Engineer: The target is the molybdopterin synthase sulfur carrier subunit from Pseudomonadota.

Target sequence: MMAVNVYLWASLRKFTNDKDILKIEATTIGELVSVLRRDFPGLKPFLDSGISFAINGELSNPNSNETIPDEAEIYIMQKLKGG

Starting binder sequence: PSEQELENLANELKRRMRATKANGGKASPAELAIMSSLMSRIVRMQRQFPELFRRIFDELGELQ

Folding the sequences together gives this model.
């Protein structure tokens, strides 16, 4: 069982039934994104281009296919934007 | 790096995010670059100060 803890910014929690921590079985960032897209459809617009991942002290993008390190803590944030 | 440094970075980022929000959510490319740099520095301290980082993460999410 390779579940990882996924933490969400407050603004994203309305799309995950107000859960702040998700436990998701995934070994790569691509797999994690697929599970999020499937299980939380409200996140879909953000998953395409509007979020960043913080994984063990490094920022990553949802388009990455990087392997998630064992025991990683993953934080999902909205990208900072101008406009 | 220290907890105070992480607190200082977080306070500066929050200040800039609040200012952006007060300015109708508009940040110049230069201001975006500054805020992105602050965020990267905060994220790099995640493993050294995990409890403080999580608190800051929650605070930043509330501002967004």

Analyst: All the structures and binding outcomes we discuss are computed predictions, not measurements.

Engineer: Does glutamate in place of the binder's Lys26 strengthen or weaken the complex?

Analyst: It is predicted to do neither, so the starting design remains our reference, the best so far. This loop lysine rests against target Gly83, which glutamate only grazes. Neither that contact nor the positive charge seems important.

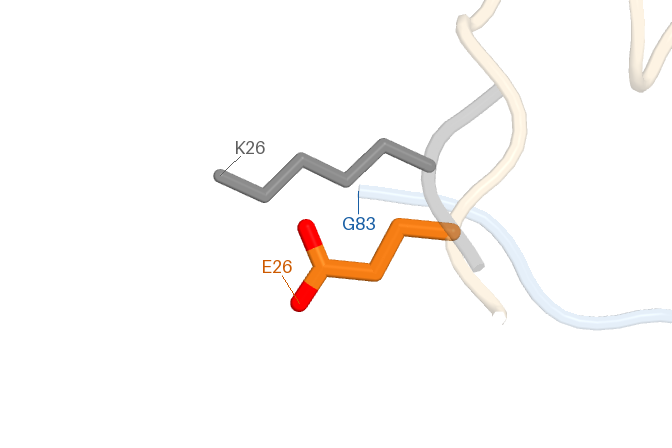
Glutamate in place of binder Lys26 near target Gly83, with the old side chain gray, the new one orange and target residues blue. In every panel, a dashed line is a polar contact in that particular model; some don't hold up in repeat predictions, and the text doesn't count them.

Engineer: Does glutamate in place of Asp58 make the binder stick better?

Analyst: No, predicted binding stays roughly where it was, and Asp58 stays. Either acid at this helix 3 position forms a salt bridge with target Arg13, so the extra length apparently adds nothing.

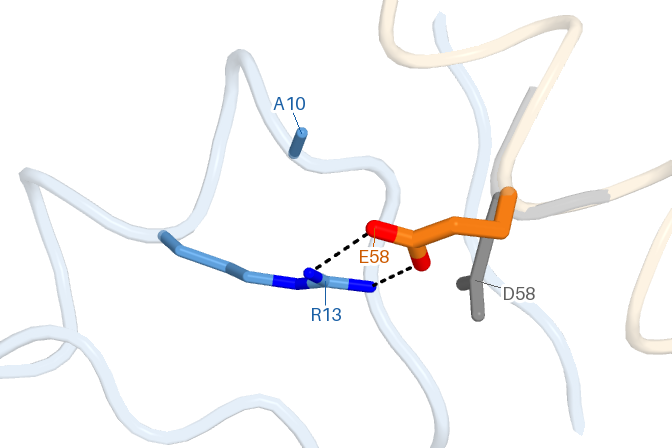
Glutamate in place of binder Asp58, with target Ala10 and Arg13.

Engineer: Does serine in place of binder Gln46 give the target a stronger partner?

Analyst: No, an equivalent one in the predictions, so the reference holds. From helix 2, glutamine lies against target Asn56 and Tyr75 and hydrogen-bonds to the backbone of Gly57 and Glu73. Serine merely brushes Gly57, but binder Arg54 gains a salt bridge to target Glu73, which may compensate.

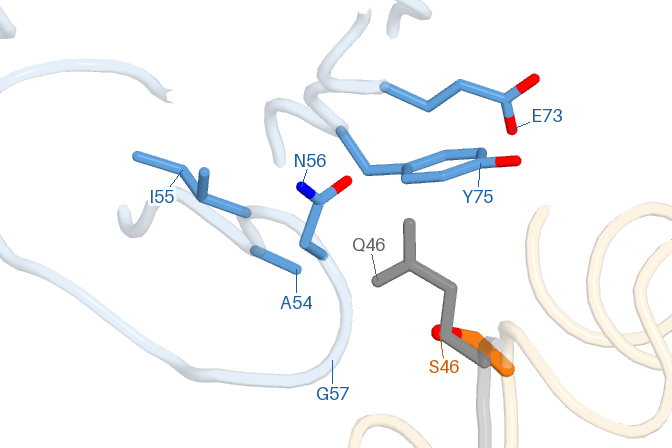
Serine in place of binder Gln46, with target Asn56, Gly57, Glu73 and Tyr75.

Engineer: Do serine in place of binder Lys26 and tryptophan in place of Leu60 together strengthen or weaken the complex?

Analyst: Predicted binding is about level, and the pair is dropped. In helix 3, tryptophan keeps leucine's contact with target Trp9 and adds Met77, while serine skims the target's tail. Binder Ala27 gains a backbone hydrogen bond with target Lys81, and binder Met39 trades target Trp9 for Leu80. New contacts need not mean improvement.

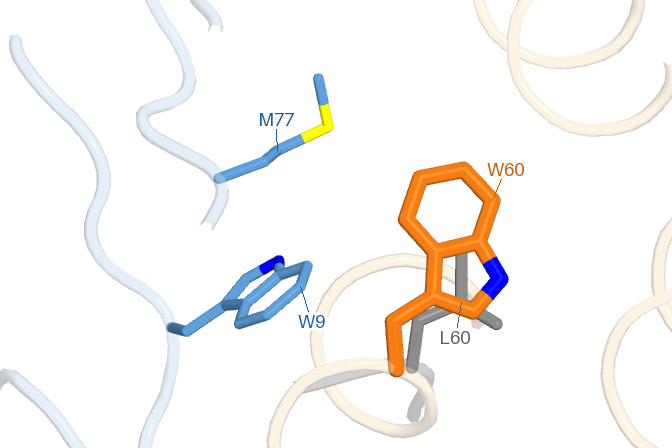
Tryptophan in place of binder Leu60, with target Trp9 and Met77.

Engineer: Does tyrosine in place of Phe57 make the binder stick better?

Analyst: Yes, it improves predicted binding and becomes the reference. The helix 3 phenylalanine nestles among target Tyr7, Leu8, Trp9, Tyr75 and Ile76. Tyrosine keeps that packing, adds Met77, and hydrogen-bonds to the backbone of Tyr7, Leu8, Trp9 and Ile76. Its hydroxyl probably satisfies backbone groups that phenylalanine cannot, outweighing binder Met39's lost contact with target Trp9.

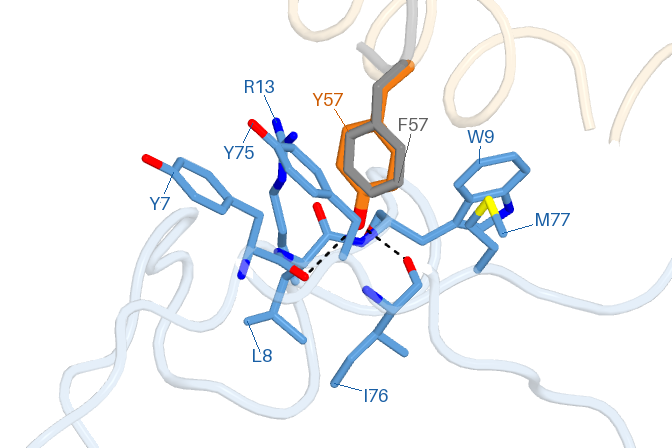
Tyrosine in place of binder Phe57, with target Tyr7, Leu8, Trp9, Tyr75, Ile76 and Met77.

Engineer: Does serine in place of binder Gly61 make a stronger partner than this reference?

Analyst: Yes, a stronger one is predicted, and serine is carried forward. Glycine, in helix 3, hardly reaches the target. Serine sits against target Trp9 and Ala10 and hydrogen-bonds to Ala10's backbone, plausibly filling a small gap with a suitable polar group. Binder Lys26 meanwhile loses its packing against target Gly83.

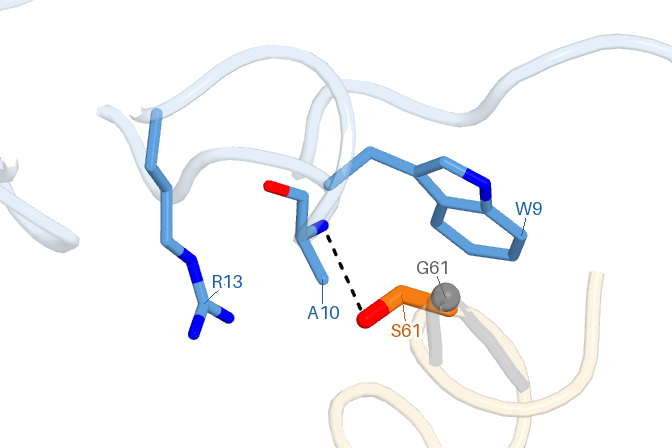
Serine in place of binder Gly61, with target Trp9, Ala10 and Arg13.

Engineer: Does glutamate in place of binder Arg54 strengthen or weaken the complex?

Analyst: It weakens the modelled complex, so arginine stays. From helix 3, arginine hydrogen-bonds to target Tyr7 and lies against both Tyr7 and Tyr75. The shorter glutamate scarcely reaches either ring, and its charge may also sit poorly near target Glu73.

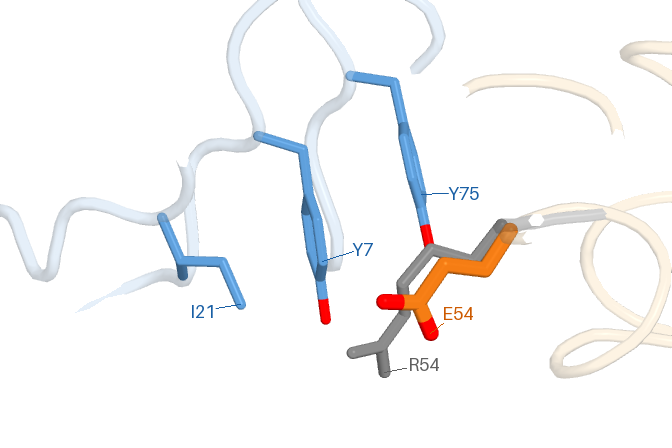
Glutamate in place of binder Arg54, with target Tyr7, Ile21 and Tyr75.

Engineer: Does threonine in place of Lys26 help the binder stick?

Analyst: No, computed binding hardly moves, and the reference is unchanged. Lysine now only grazes target Gly82, whereas threonine settles against Gly83. Contact with the target's tip from this position again seems worth little.

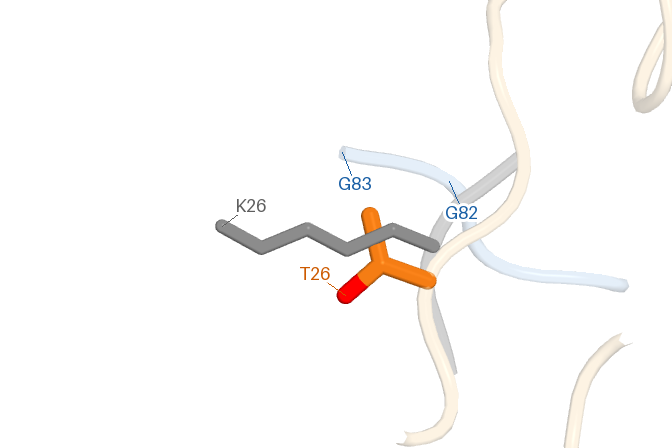
Threonine in place of binder Lys26, with target Gly82 and Gly83.

Engineer: Does glycine in place of binder Gln46 give the target a stronger partner?

Analyst: No, an equivalent one by prediction, so glutamine stays. Glycine gives up all of glutamine's packing and hydrogen bonds, and binder Arg54 stops resting on target Tyr75. Together with the serine step here, this suggests Gln46 contributes less than its contacts imply.

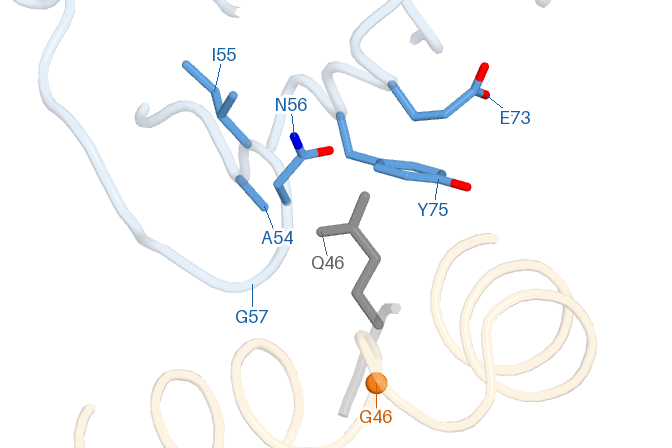
Glycine in place of binder Gln46, with target Asn56, Gly57, Glu73 and Tyr75.

Engineer: On its own, does serine in place of binder Lys26 strengthen or weaken the complex?

Analyst: Neither, the predictions say, and it is not kept. Both residues just brush target Gly82. Binder Arg54 loses its hydrogen bond to target Tyr7 at no evident cost, so that bond alone probably does not explain arginine's value.

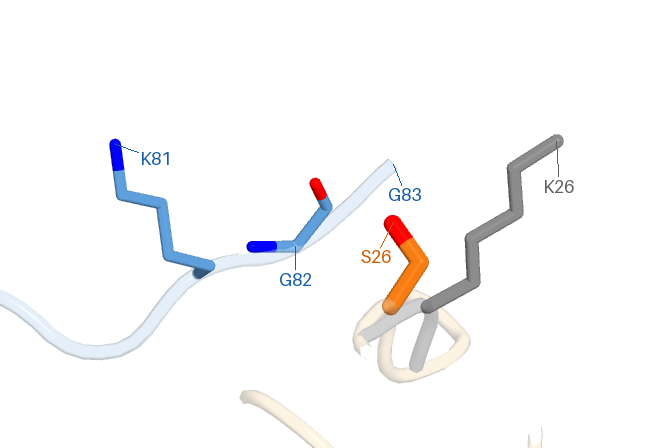
Serine in place of binder Lys26, with target Lys81, Gly82 and Gly83.

Engineer: Does arginine in place of Gly25 make the binder stick better?

Analyst: No, expected binding stays about the same, as does the reference. The loop glycine lightly touches target Lys81 and Gly82, while arginine finds no lasting partner on the target and may simply face solvent. Binder Arg54 also loses its packing against target Tyr75.

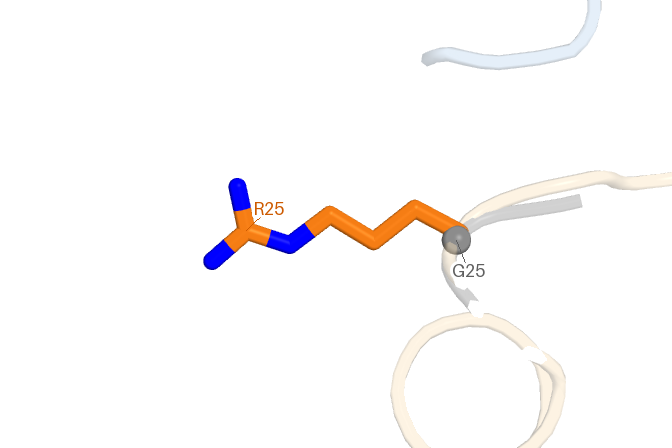
Arginine in place of binder Gly25, with no target residue close enough to draw.

Engineer: Does arginine in place of binder Met35 make a stronger partner?

Analyst: No, a weaker one is predicted, so methionine stays. This helix 2 residue skims target Leu80, and arginine skims both Leu80 and Lys81. Binder Leu32 loses its packing on target Leu80, and binder Gln64 its hydrogen bond to target Trp9. A positive charge near Lys81 may unsettle the target's tail.

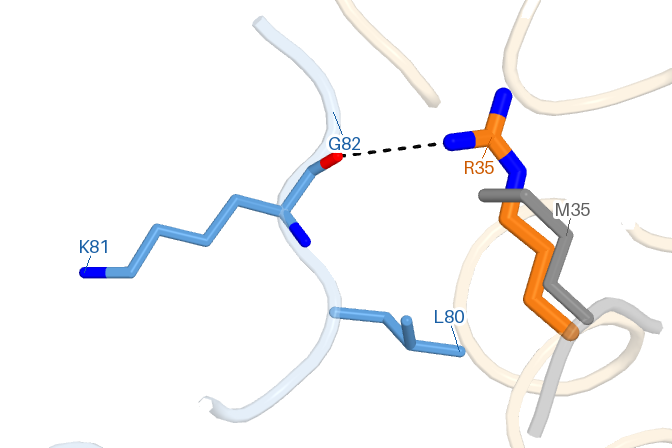
Arginine in place of binder Met35, with target Leu80, Lys81 and Gly82.

Engineer: Do lysine in place of binder Arg47 and methionine in place of Phe53 strengthen or weaken the complex?

Analyst: They greatly weaken the modelled complex and are dropped. Position 47 in helix 2 still meets target Asn56, and position 53 in helix 3 still meets target Tyr75. However, binder Val43 and Gln46 lose packing on target Met77 and Asn56, respectively. The aromatic ring might brace this region, but the contacts hardly explain so large a loss, and neither substitution is isolated.

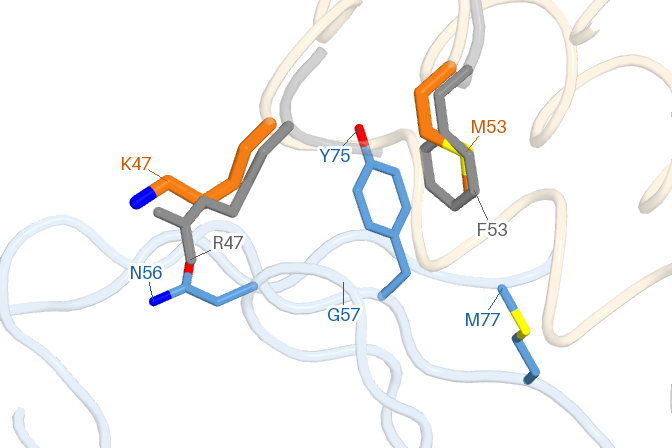
Lysine and methionine in place of binder Arg47 and Phe53, with target Asn56, Gly57, Tyr75 and Met77.

Engineer: Do isoleucine in place of Phe53 and valine in place of Tyr57 make the binder stick better?

Analyst: No, predicted binding is far worse, and the reference stands. No reliable bound arrangement emerges, so the new contacts are unknown. Replacing both rings beside target Tyr75 with smaller, branched side chains plausibly hollows out the interface, and valine has no hydroxyl to offer.

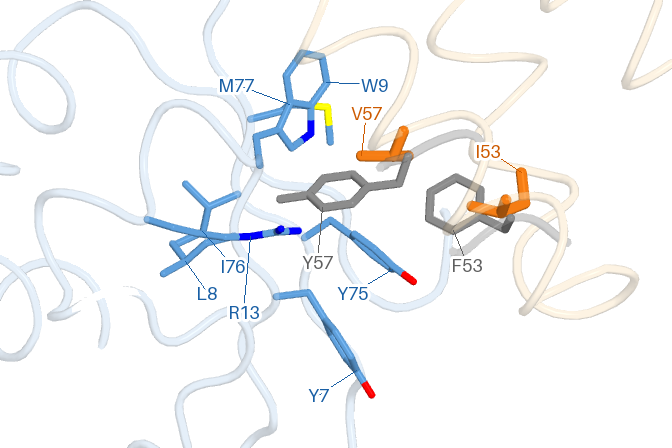
Isoleucine and valine in place of binder Phe53 and Tyr57, with target Tyr7, Trp9, Tyr75 and Met77.

Engineer: Do asparagine in place of binder Gln46 and tryptophan in place of Tyr57 make a stronger partner?

Analyst: No, a far weaker one in the predictions, so neither is kept. Asparagine only grazes target Tyr75. Tryptophan retains some packing but loses target Tyr7, Leu8 and all of tyrosine's backbone hydrogen bonds, while binder Val43 loses target Met77. The earlier tolerance at position 46 points toward tryptophan, though this step cannot separate them.

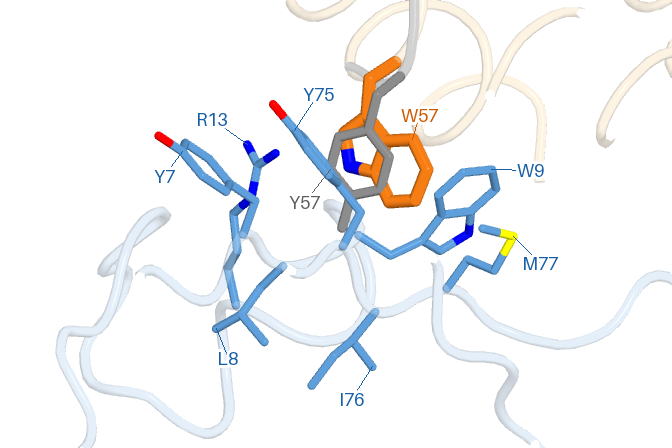
Tryptophan in place of binder Tyr57, with target Tyr7, Leu8, Trp9, Tyr75 and Ile76.

Engineer: Do asparagine in place of binder Ser36 and arginine in place of Glu62 strengthen or weaken the complex?

Analyst: They strengthen the modelled complex, and both enter the reference. In helix 2, asparagine brushes target Leu80 just as serine does. In helix 3, glutamate's contact with target Ala10 gives way to an arginine near target Arg13, normally a repulsive pairing. Binder Gln64 also loses a hydrogen bond to target Trp9. The contacts do not explain this gain.

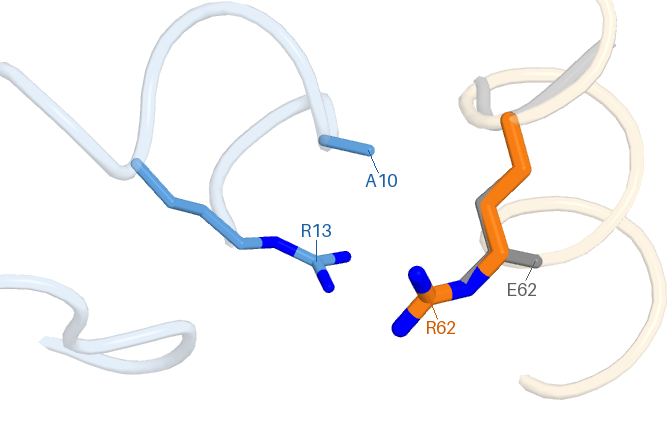
Arginine in place of binder Glu62, with target Ala10 and Arg13.

Engineer: Do tryptophan in place of Met35 and glutamate in place of Ser61 make the binder stick better?

Analyst: No, computed binding is much worse, and both are dropped. Tryptophan leans on target Leu80, while glutamate keeps Trp9 but exchanges Ala10 for hydrogen bonds to Ser11. Binder Tyr57 gains a backbone bond to target Trp9 but loses one to Leu8. Binder Val43 loses target Met77, and binder Arg54 its salt bridge to target Glu73. Added bulk at either position may shift the binder.

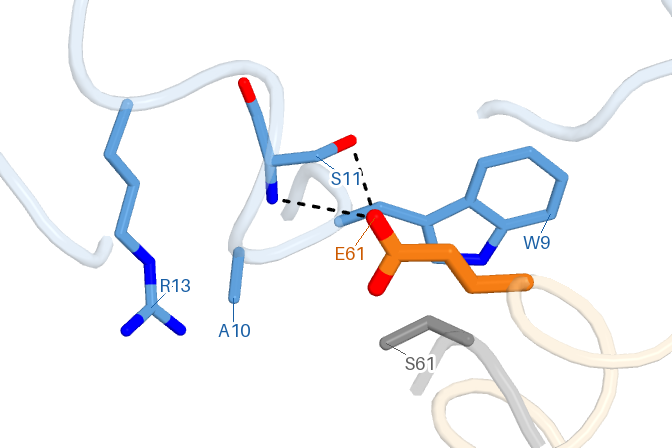
Glutamate in place of binder Ser61, with target Trp9, Ala10, Ser11 and Arg13.

Engineer: Does tyrosine in place of binder Asn36 give the target a stronger partner?

Analyst: No, a far weaker one is predicted, so asparagine stays. Tyrosine turns a glancing contact with target Leu80 into packing and a backbone hydrogen bond, and binder Leu32 gains target Gly82. Yet binder Met39 and Arg54 lose packing on target Leu80 and Tyr75, respectively, and binder Gly25 loses its backbone bond with target Gly83. The ring may displace the tail from a better arrangement.

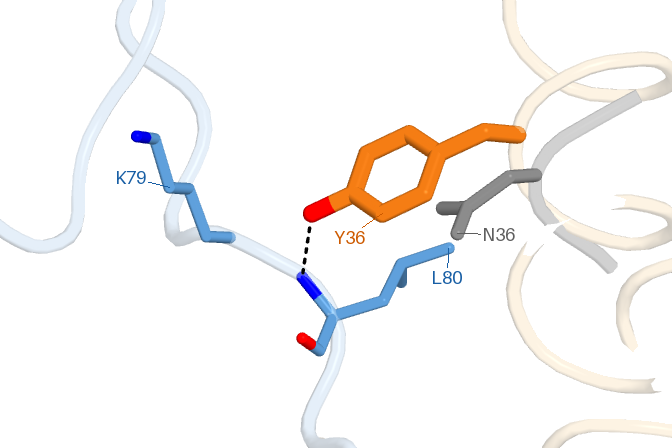
Tyrosine in place of binder Asn36, with target Lys79 and Leu80.

Engineer: Which design is best overall?

Analyst: The one with tyrosine in place of Phe57, serine in place of Gly61, asparagine in place of Ser36 and arginine in place of Glu62. Its predicted binding is far better than the starting design's, and its interface is modelled with confidence.

Final binder sequence: PSEQELENLANELKRRMRATKANGGKASPAELAIMNSLMSRIVRMQRQFPELFRRIYDELSRLQ

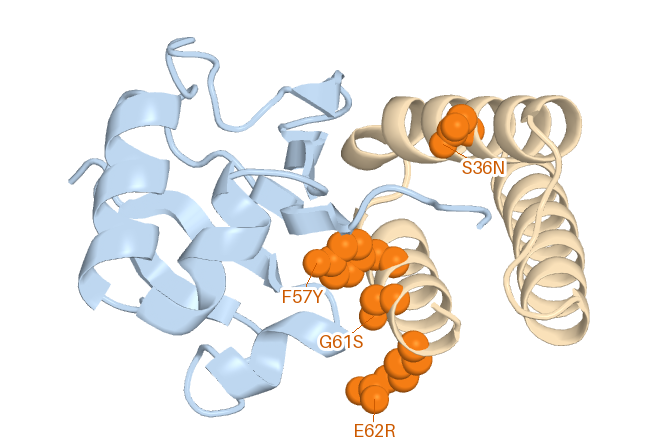
The whole final complex, with the target pale blue, the binder pale orange and side chains that differ from the start as orange spheres.

Engineer: What does this target want from a binder?

Analyst: The predictions favor an anchor on helix 3: tyrosine at 57 to combine packing with hydrogen bonds to the target's backbone, a small polar serine at 61 beside target Trp9 and Ala10, and arginine at 54 against target Tyr7 and Tyr75. Either acid at 58 pairs with target Arg13.

They also favor keeping binder Arg47 with Phe53, and Asn36 with Arg62, though the benefit of each pair is unresolved between its members. Binder Leu32, Met39 and Val43, never varied, supply hydrophobic contacts around target Met77 and Leu80. Binder positions 25, 26 and 46 tolerate the single substitutions tried.

The predictions disfavor glutamate at 54, arginine at 35 and tyrosine at 36, as well as the combinations that replace Phe53 or Tyr57 or enlarge 35 and 61 together. They favor close-fitting additions that preserve the surrounding packing.